# Mutating a minibinder against an Elizabethkingia single-stranded DNA-binding protein

The starting design was a 71-residue minibinder, modelled lying against a helix and a strand of its target, a single-stranded DNA-binding protein from Elizabethkingia (possibly just one domain of it). All structures and binding effects described here were predicted by computer, and none is an experimental result.

Target sequence: MEKTNRIYLSGEIIADVDFSCESCAIAWVKLETIDSFVDEAGEEYSTVQDHNLVAVGNIAEIFKNFLLKGMKIQVWGKLAYHSYKEGDKDLRHVSIHVEKVKY

Starting binder sequence: MELEFFVDEAQLKGFIKLMSKKALKVDVKEEDDYEVIRFEYEKSVIYGYIYKLDDDEYEDYDYYLVVEEVN

Folding the sequences together gives this model.
Amino acid sequence: MEKTNRIYLSGEIIADVDFSCESCAIAWVKLETIDSFVDEAGEEYSTVQDHNLVAVGNIAEIFKNFLLKGMKIQVWGKLAYHSYKEGDKDLRHVSIHVEKVKY
Amino acid sequence: MELEFFVDEAQLKGFIKLMSKKALKVDVKEEDDYEVIRFEYEKSVIYGYIYKLDDDEYEDYDYYLVVEEVN
């Protein structure tokens, strides 16, 4: 059985690109997705989720200059989990390492 | 890594200027239906594929830009 780590998201950029250029260019993009369904009574429900997209190097520079709040984009990538410390606590967050974007 | 954008002429010029700033070498090749710009860096190469759009279909954009990074 093949092991895979692939994701696809279609959504809207909801914040300005967060960019850092210390030792290596890094860009974070916040993408909103909405899932909708209709129950038995015909009532519509939706779930809104925010996703953290990340890119590095030359791609991060492109993101900083070309991706804008309000843009609707398609994203392909992989899930990445990052551990860090805040005081004595070990914390973990998830991000999406971007492999392809279509606008 | 691949990026696909609809862009106007100003955005295309901005992209080329951005990618050229740190490039070691920039090569341009004209094909029948598109242009390819190759930006060479120390550890990677970026290709920009530039397709001119039909004005009838794409009022707000002039080009379709595909960006591919190869390490």

The binder's first strand paired with the target's C-terminal stretch, its E2 and E4 making backbone hydrogen bonds to target E99, V101 and Y103. Binder L3, F5, F15, L18 and M19 covered a hydrophobic surface including target I59, I62, F63 and F66. Salt bridges joined binder E4 to target K100 and binder K22 to target E61.

Every mutation below is in the binder, and each design was compared with the current lead, the best one up to that point.

## Y41F

Y41, in a binder loop, rested against target N58. Removing its hydroxyl put the design ahead in the prediction, and it became the current lead. F41 kept the N58 contact, while binder L18 gained one with target E61. The ring apparently sufficed, perhaps because the hydroxyl had been partly buried without a hydrogen-bonding partner.

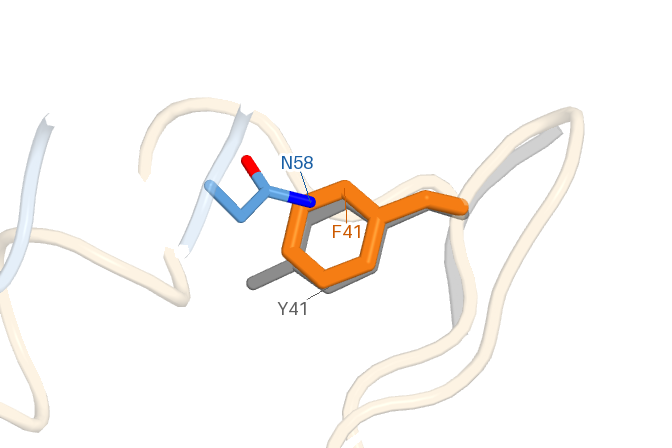
Y41F beside target N58, with the old side chain in gray, the new one in orange and target residues in blue. Each close-up shows one of several predicted models, with close polar atoms joined by dashes; the text goes by what most predictions agree on, which may be fewer bonds.

## F5M

F5, on the first strand, touched target F66, L67 and Y103. With methionine there, the prediction came out about level, and the lead stayed. M5 held F66 and Y103 but lost L67, so a flexible hydrophobic chain seems an adequate substitute for the ring.

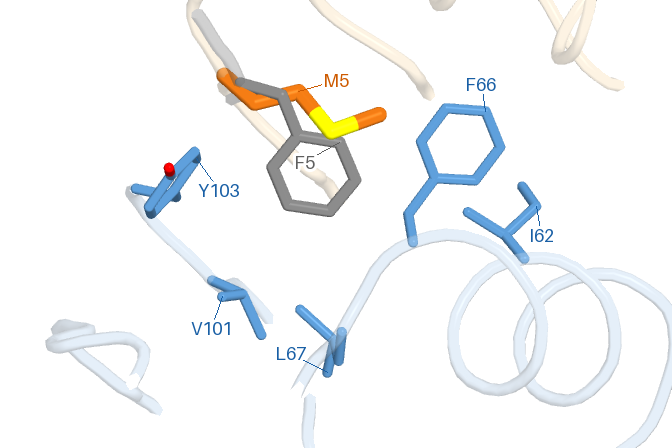
F5M among target I62, F66, L67, V101 and Y103.

## E2I/K22P/E69D

E2 paired with the target strand and formed a salt bridge with target K100, helical K22 formed another with target E61, and E69, on the fifth strand, lay against target I59. The triple mutant fell far behind in the prediction, with no reliable binding arrangement. Proline may have disrupted the helix while removing a charge pair, but the three effects cannot be separated.

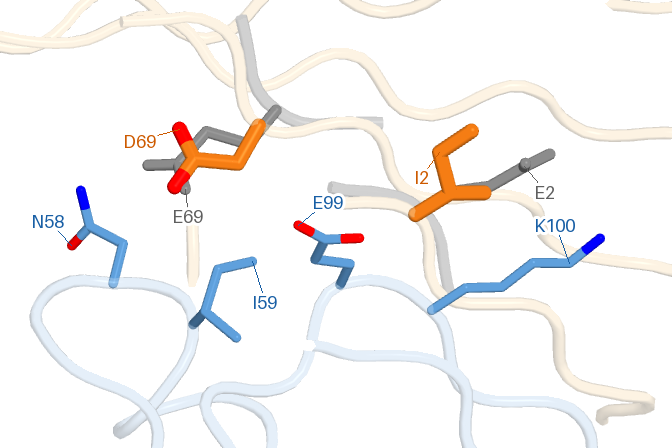
E2I and E69D with target N58, I59, E99 and K100.

## Q11Y/M19L/F41N

In the binder's helix, Q11 grazed target F66 and M19 leaned on target I62, while loop residue F41 covered target N58. This design also came out far behind, and the model could not place it confidently. Losing the ring at 41 or reshaping residue 19 could have mattered, though no single mutation can be blamed.

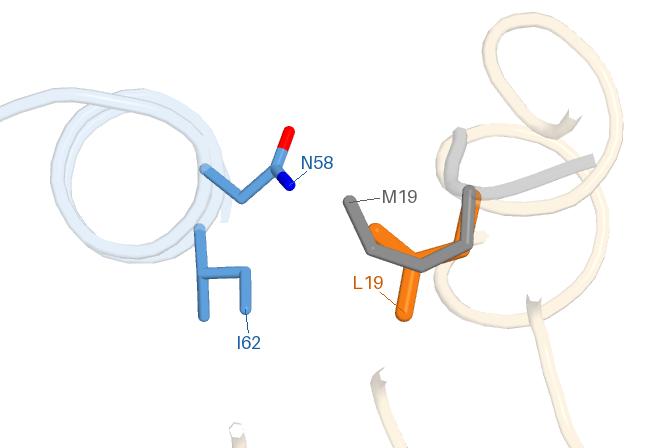
M19L near target N58 and I62.

## M19W

Here M19, the helix residue against target I62, was changed alone. Tryptophan left the design far behind in the prediction, without a dependable docked position. A rigid double ring probably could not fit the space that slender methionine occupied.

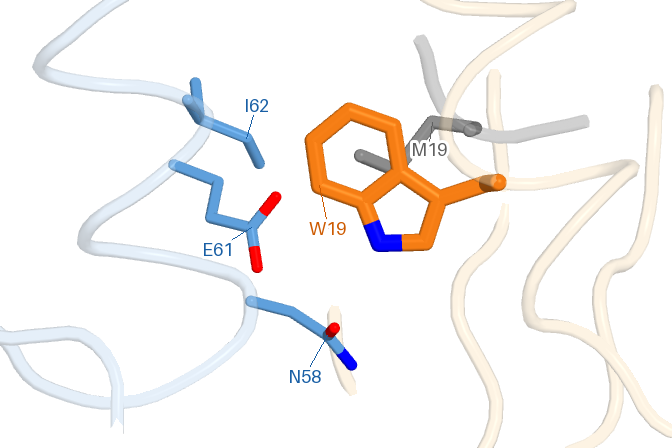
M19W with target N58, E61 and I62.

## M1F

M1 began the first strand, touching target I59, V98 and E99. Phenylalanine moved the prediction neither ahead nor behind, and was not kept. F1 retained I59 and reached F63 but gave up V98 and E99, which looks like an even trade.

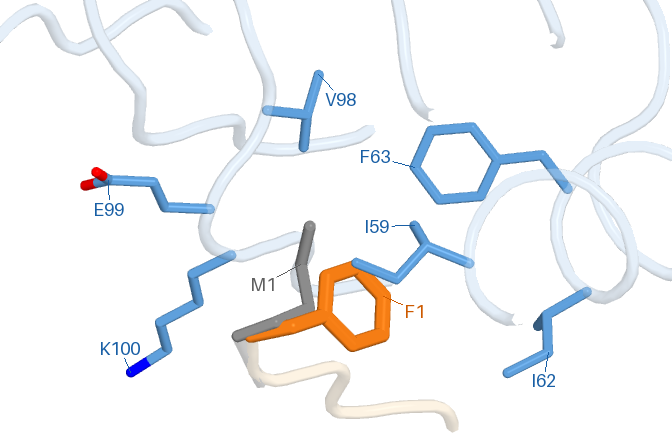
M1F beside target I59, F63, V98 and E99.

## F6L

F6, also on the first strand, only brushed target Y103. The leucine design finished roughly even with the current lead, which remained in place. L6 made just as little contact, suggesting that the ring had contributed little.

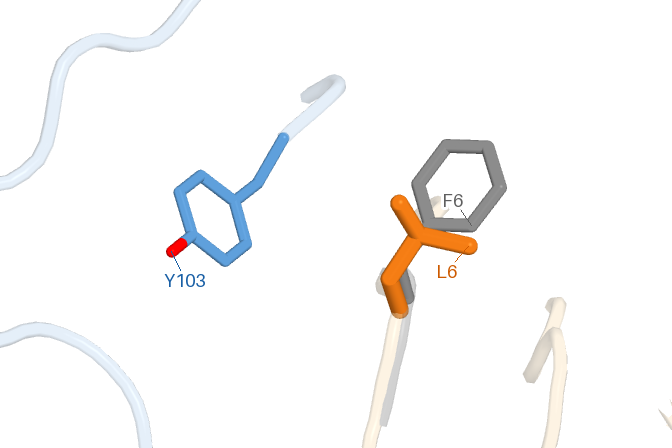
F6L next to target Y103.

## G14F/I46L/E59P

Helical G14 scarcely reached target F66, I46 on the fourth strand contacted target N58, and the binder's loop residue E59 had no lasting partner on the target. Together the mutations came out ahead in the prediction, and all three were carried forward.

F14 now lay against target N65 and F66, L46 only skimmed target N58 and I62, and P59 stayed clear of the target. Binder E69 exchanged its contact with target I59 for a hydrogen bond to target N58. Filling the gap beside glycine is a plausible explanation, but L46 or a stiffer loop may also have contributed.

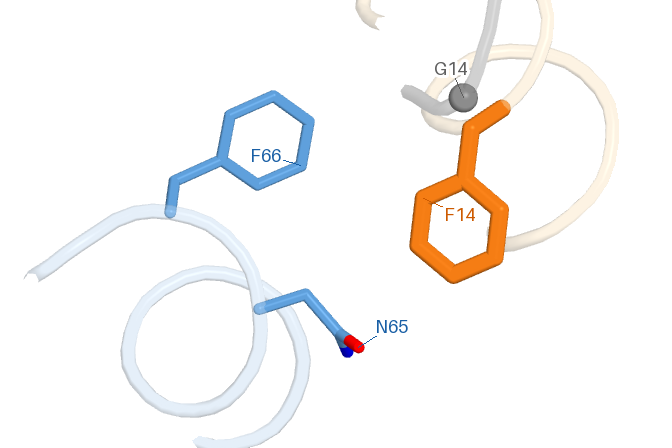
G14F facing target N65 and F66.

## L3F

L3 sat in the hydrophobic center, among target I59, I62, F63 and V101. Phenylalanine came out behind in the prediction. F3 gained V98 but lost I62, and binder M19 lost I62 too. The larger ring may have pushed neighboring surfaces apart.

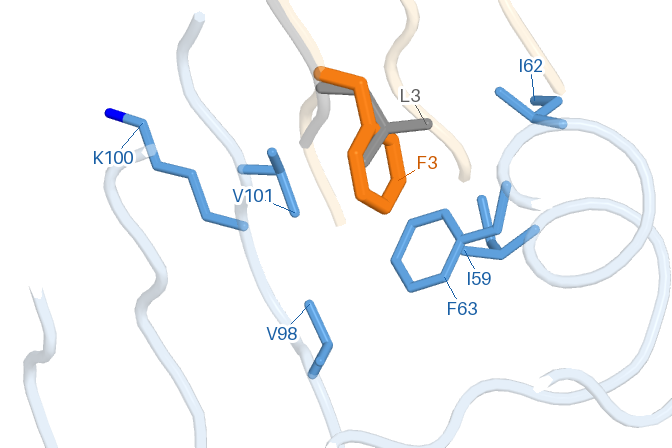
L3F among target I59, I62, F63, V98 and V101.

## F6P

F6 still made only glancing contact with target Y103. With proline, the design pulled ahead in the prediction and became the current lead. P6 settled against Y103, and binder Y58 hydrogen-bonded to that residue's backbone. Binder F5 shifted from target L67 to I62. Since leucine had changed little, proline's compact ring or its restraint of the backbone was probably what helped.

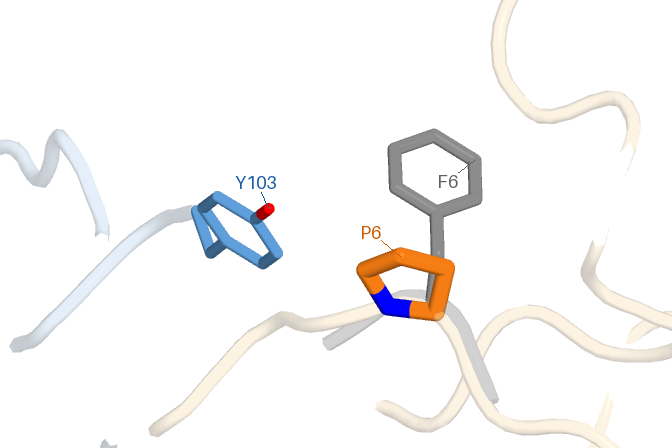
F6P beside target Y103.

## F41E

F41 presented its ring to target N58. Glutamate put the design behind in the prediction, even though E41 and binder K22 both formed hydrogen bonds to N58. Binder M19 also slipped off target I62. New hydrogen bonds, which must compete with water, apparently did not repay the loss of nonpolar packing.

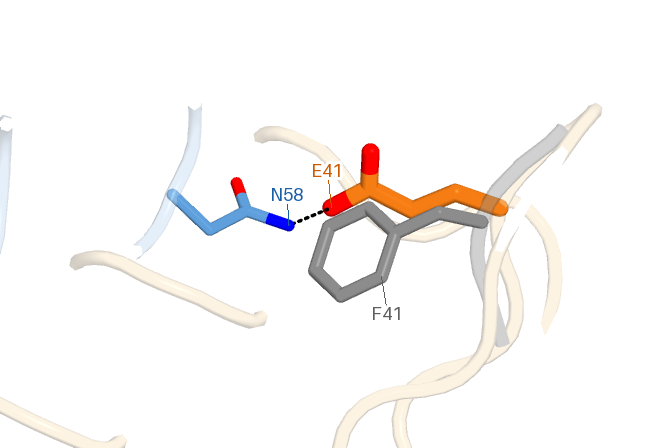
F41E next to target N58.

## E2W/F15K/F41W

E2 paired with the target strand and bridged to target K100, helical F15 covered target I62 and F66, and F41 met target N58. The combination landed far behind in the prediction.

W2 preserved the backbone pairing without the salt bridge, and W41 touched N58 and I62. K15 kept only F66, while binder F14 lost both its target contacts. A charge on the hydrophobic face is a likely culprit, although the tryptophans cannot be excluded.

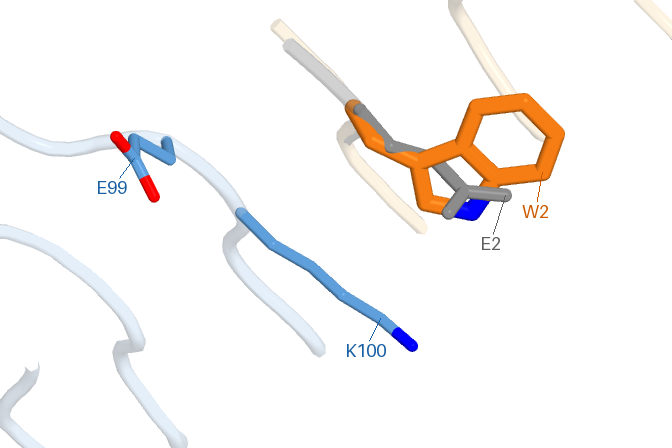
E2W with target E99 and K100.

## E2L

This time E2 alone was replaced, at its place opposite target E99, K100 and V101. The prediction was essentially unchanged, and the lead kept glutamate. L2 maintained the backbone hydrogen bonds and still lay against K100, so the lost salt bridge appears dispensable.

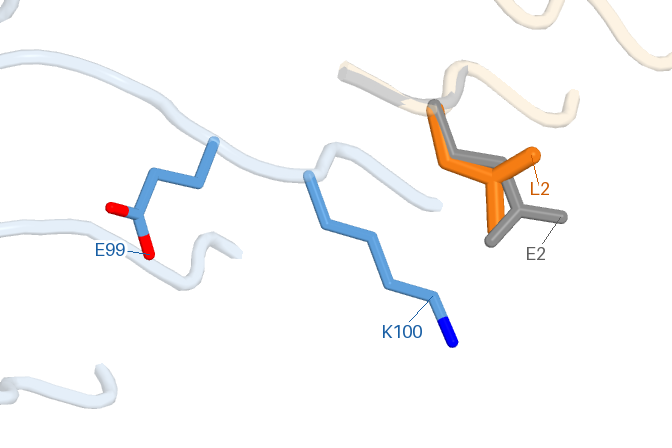
E2L opposite target E99 and K100.

## F15H

F15 lay across target I62 and F66. The histidine design came out behind in the prediction, and H15 hardly reached either residue. A smaller, more polar ring probably covers this greasy patch poorly, consistent with the suspicion about lysine here.

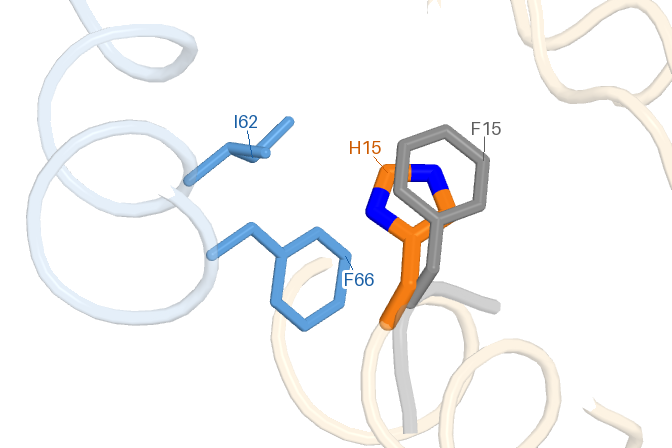
F15H facing target I62 and F66.

## L3W

L3 was nestled among target I59, I62, F63 and V101. Tryptophan sent the design far behind in the prediction. W3 touched all four residues, but binder M19 again lost target I62. The penalty grew from phenylalanine to tryptophan, which suggests crowding: touching the same neighbors does not guarantee fitting among them.

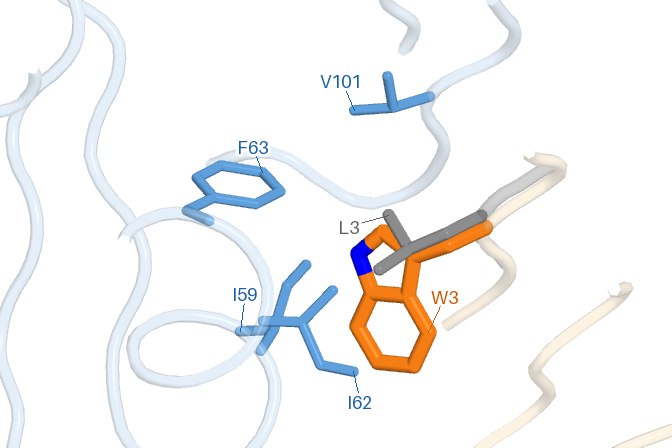
L3W among target I59, I62, F63 and V101.

## Y58R

The binder's loop residue Y58 hydrogen-bonded to the backbone of target Y103. Arginine came out ahead in the prediction and was kept. R58 made only faint contact with Y103, and binder E2 lost its salt bridge to target K100, so the contacts do not explain the gain. Added positive charge in an acidic loop might have helped.

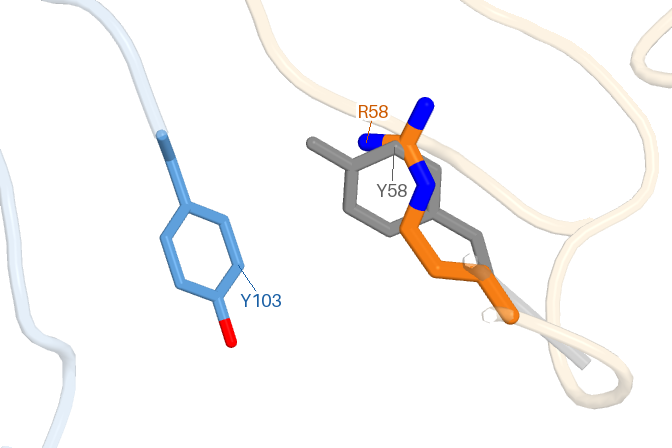
Y58R near target Y103.

## The final design

The best design combined F6P, G14F, Y41F, I46L, Y58R and E59P. It came out far ahead of the start in the prediction, with a confidently modelled interface.

Final binder sequence: MELEFPVDEAQLKFFIKLMSKKALKVDVKEEDDYEVIRFEFEKSVLYGYIYKLDDDERPDYDYYLVVEEVN

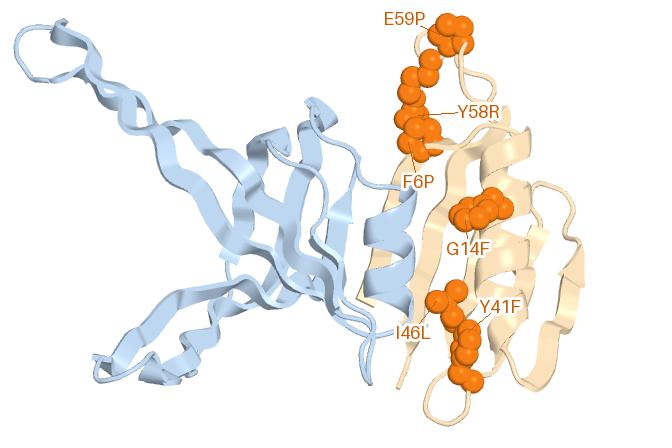
The final complex, with the target in pale blue, the binder in pale orange and side chains that differ from the start as orange spheres.

## What this target wants from a binder

The predictions favor a strand that pairs through binder positions 2 and 4 with target E99, V101 and Y103, alongside closely fitted hydrophobic side chains. These were leucine at 3 among target I59, I62, F63 and V101, phenylalanine at 15 over target I62 and F66, and methionine at 19 against target I62.

Around that center, they favor phenylalanine at binder position 41 by target N58, proline at 6 by target Y103, and arginine at 58. Phenylalanine at 14 covered target N65 and F66, though it was never tested alone. Positions 1, 2 and 5 tolerated the hydrophobic replacements tried singly. The salt bridges from binder E4 and K22 persisted, but their value was not isolated.

The predictions argue against aromatic bulk at 3, tryptophan at 19, and trading phenylalanine for a polar or charged side chain at 15 or 41.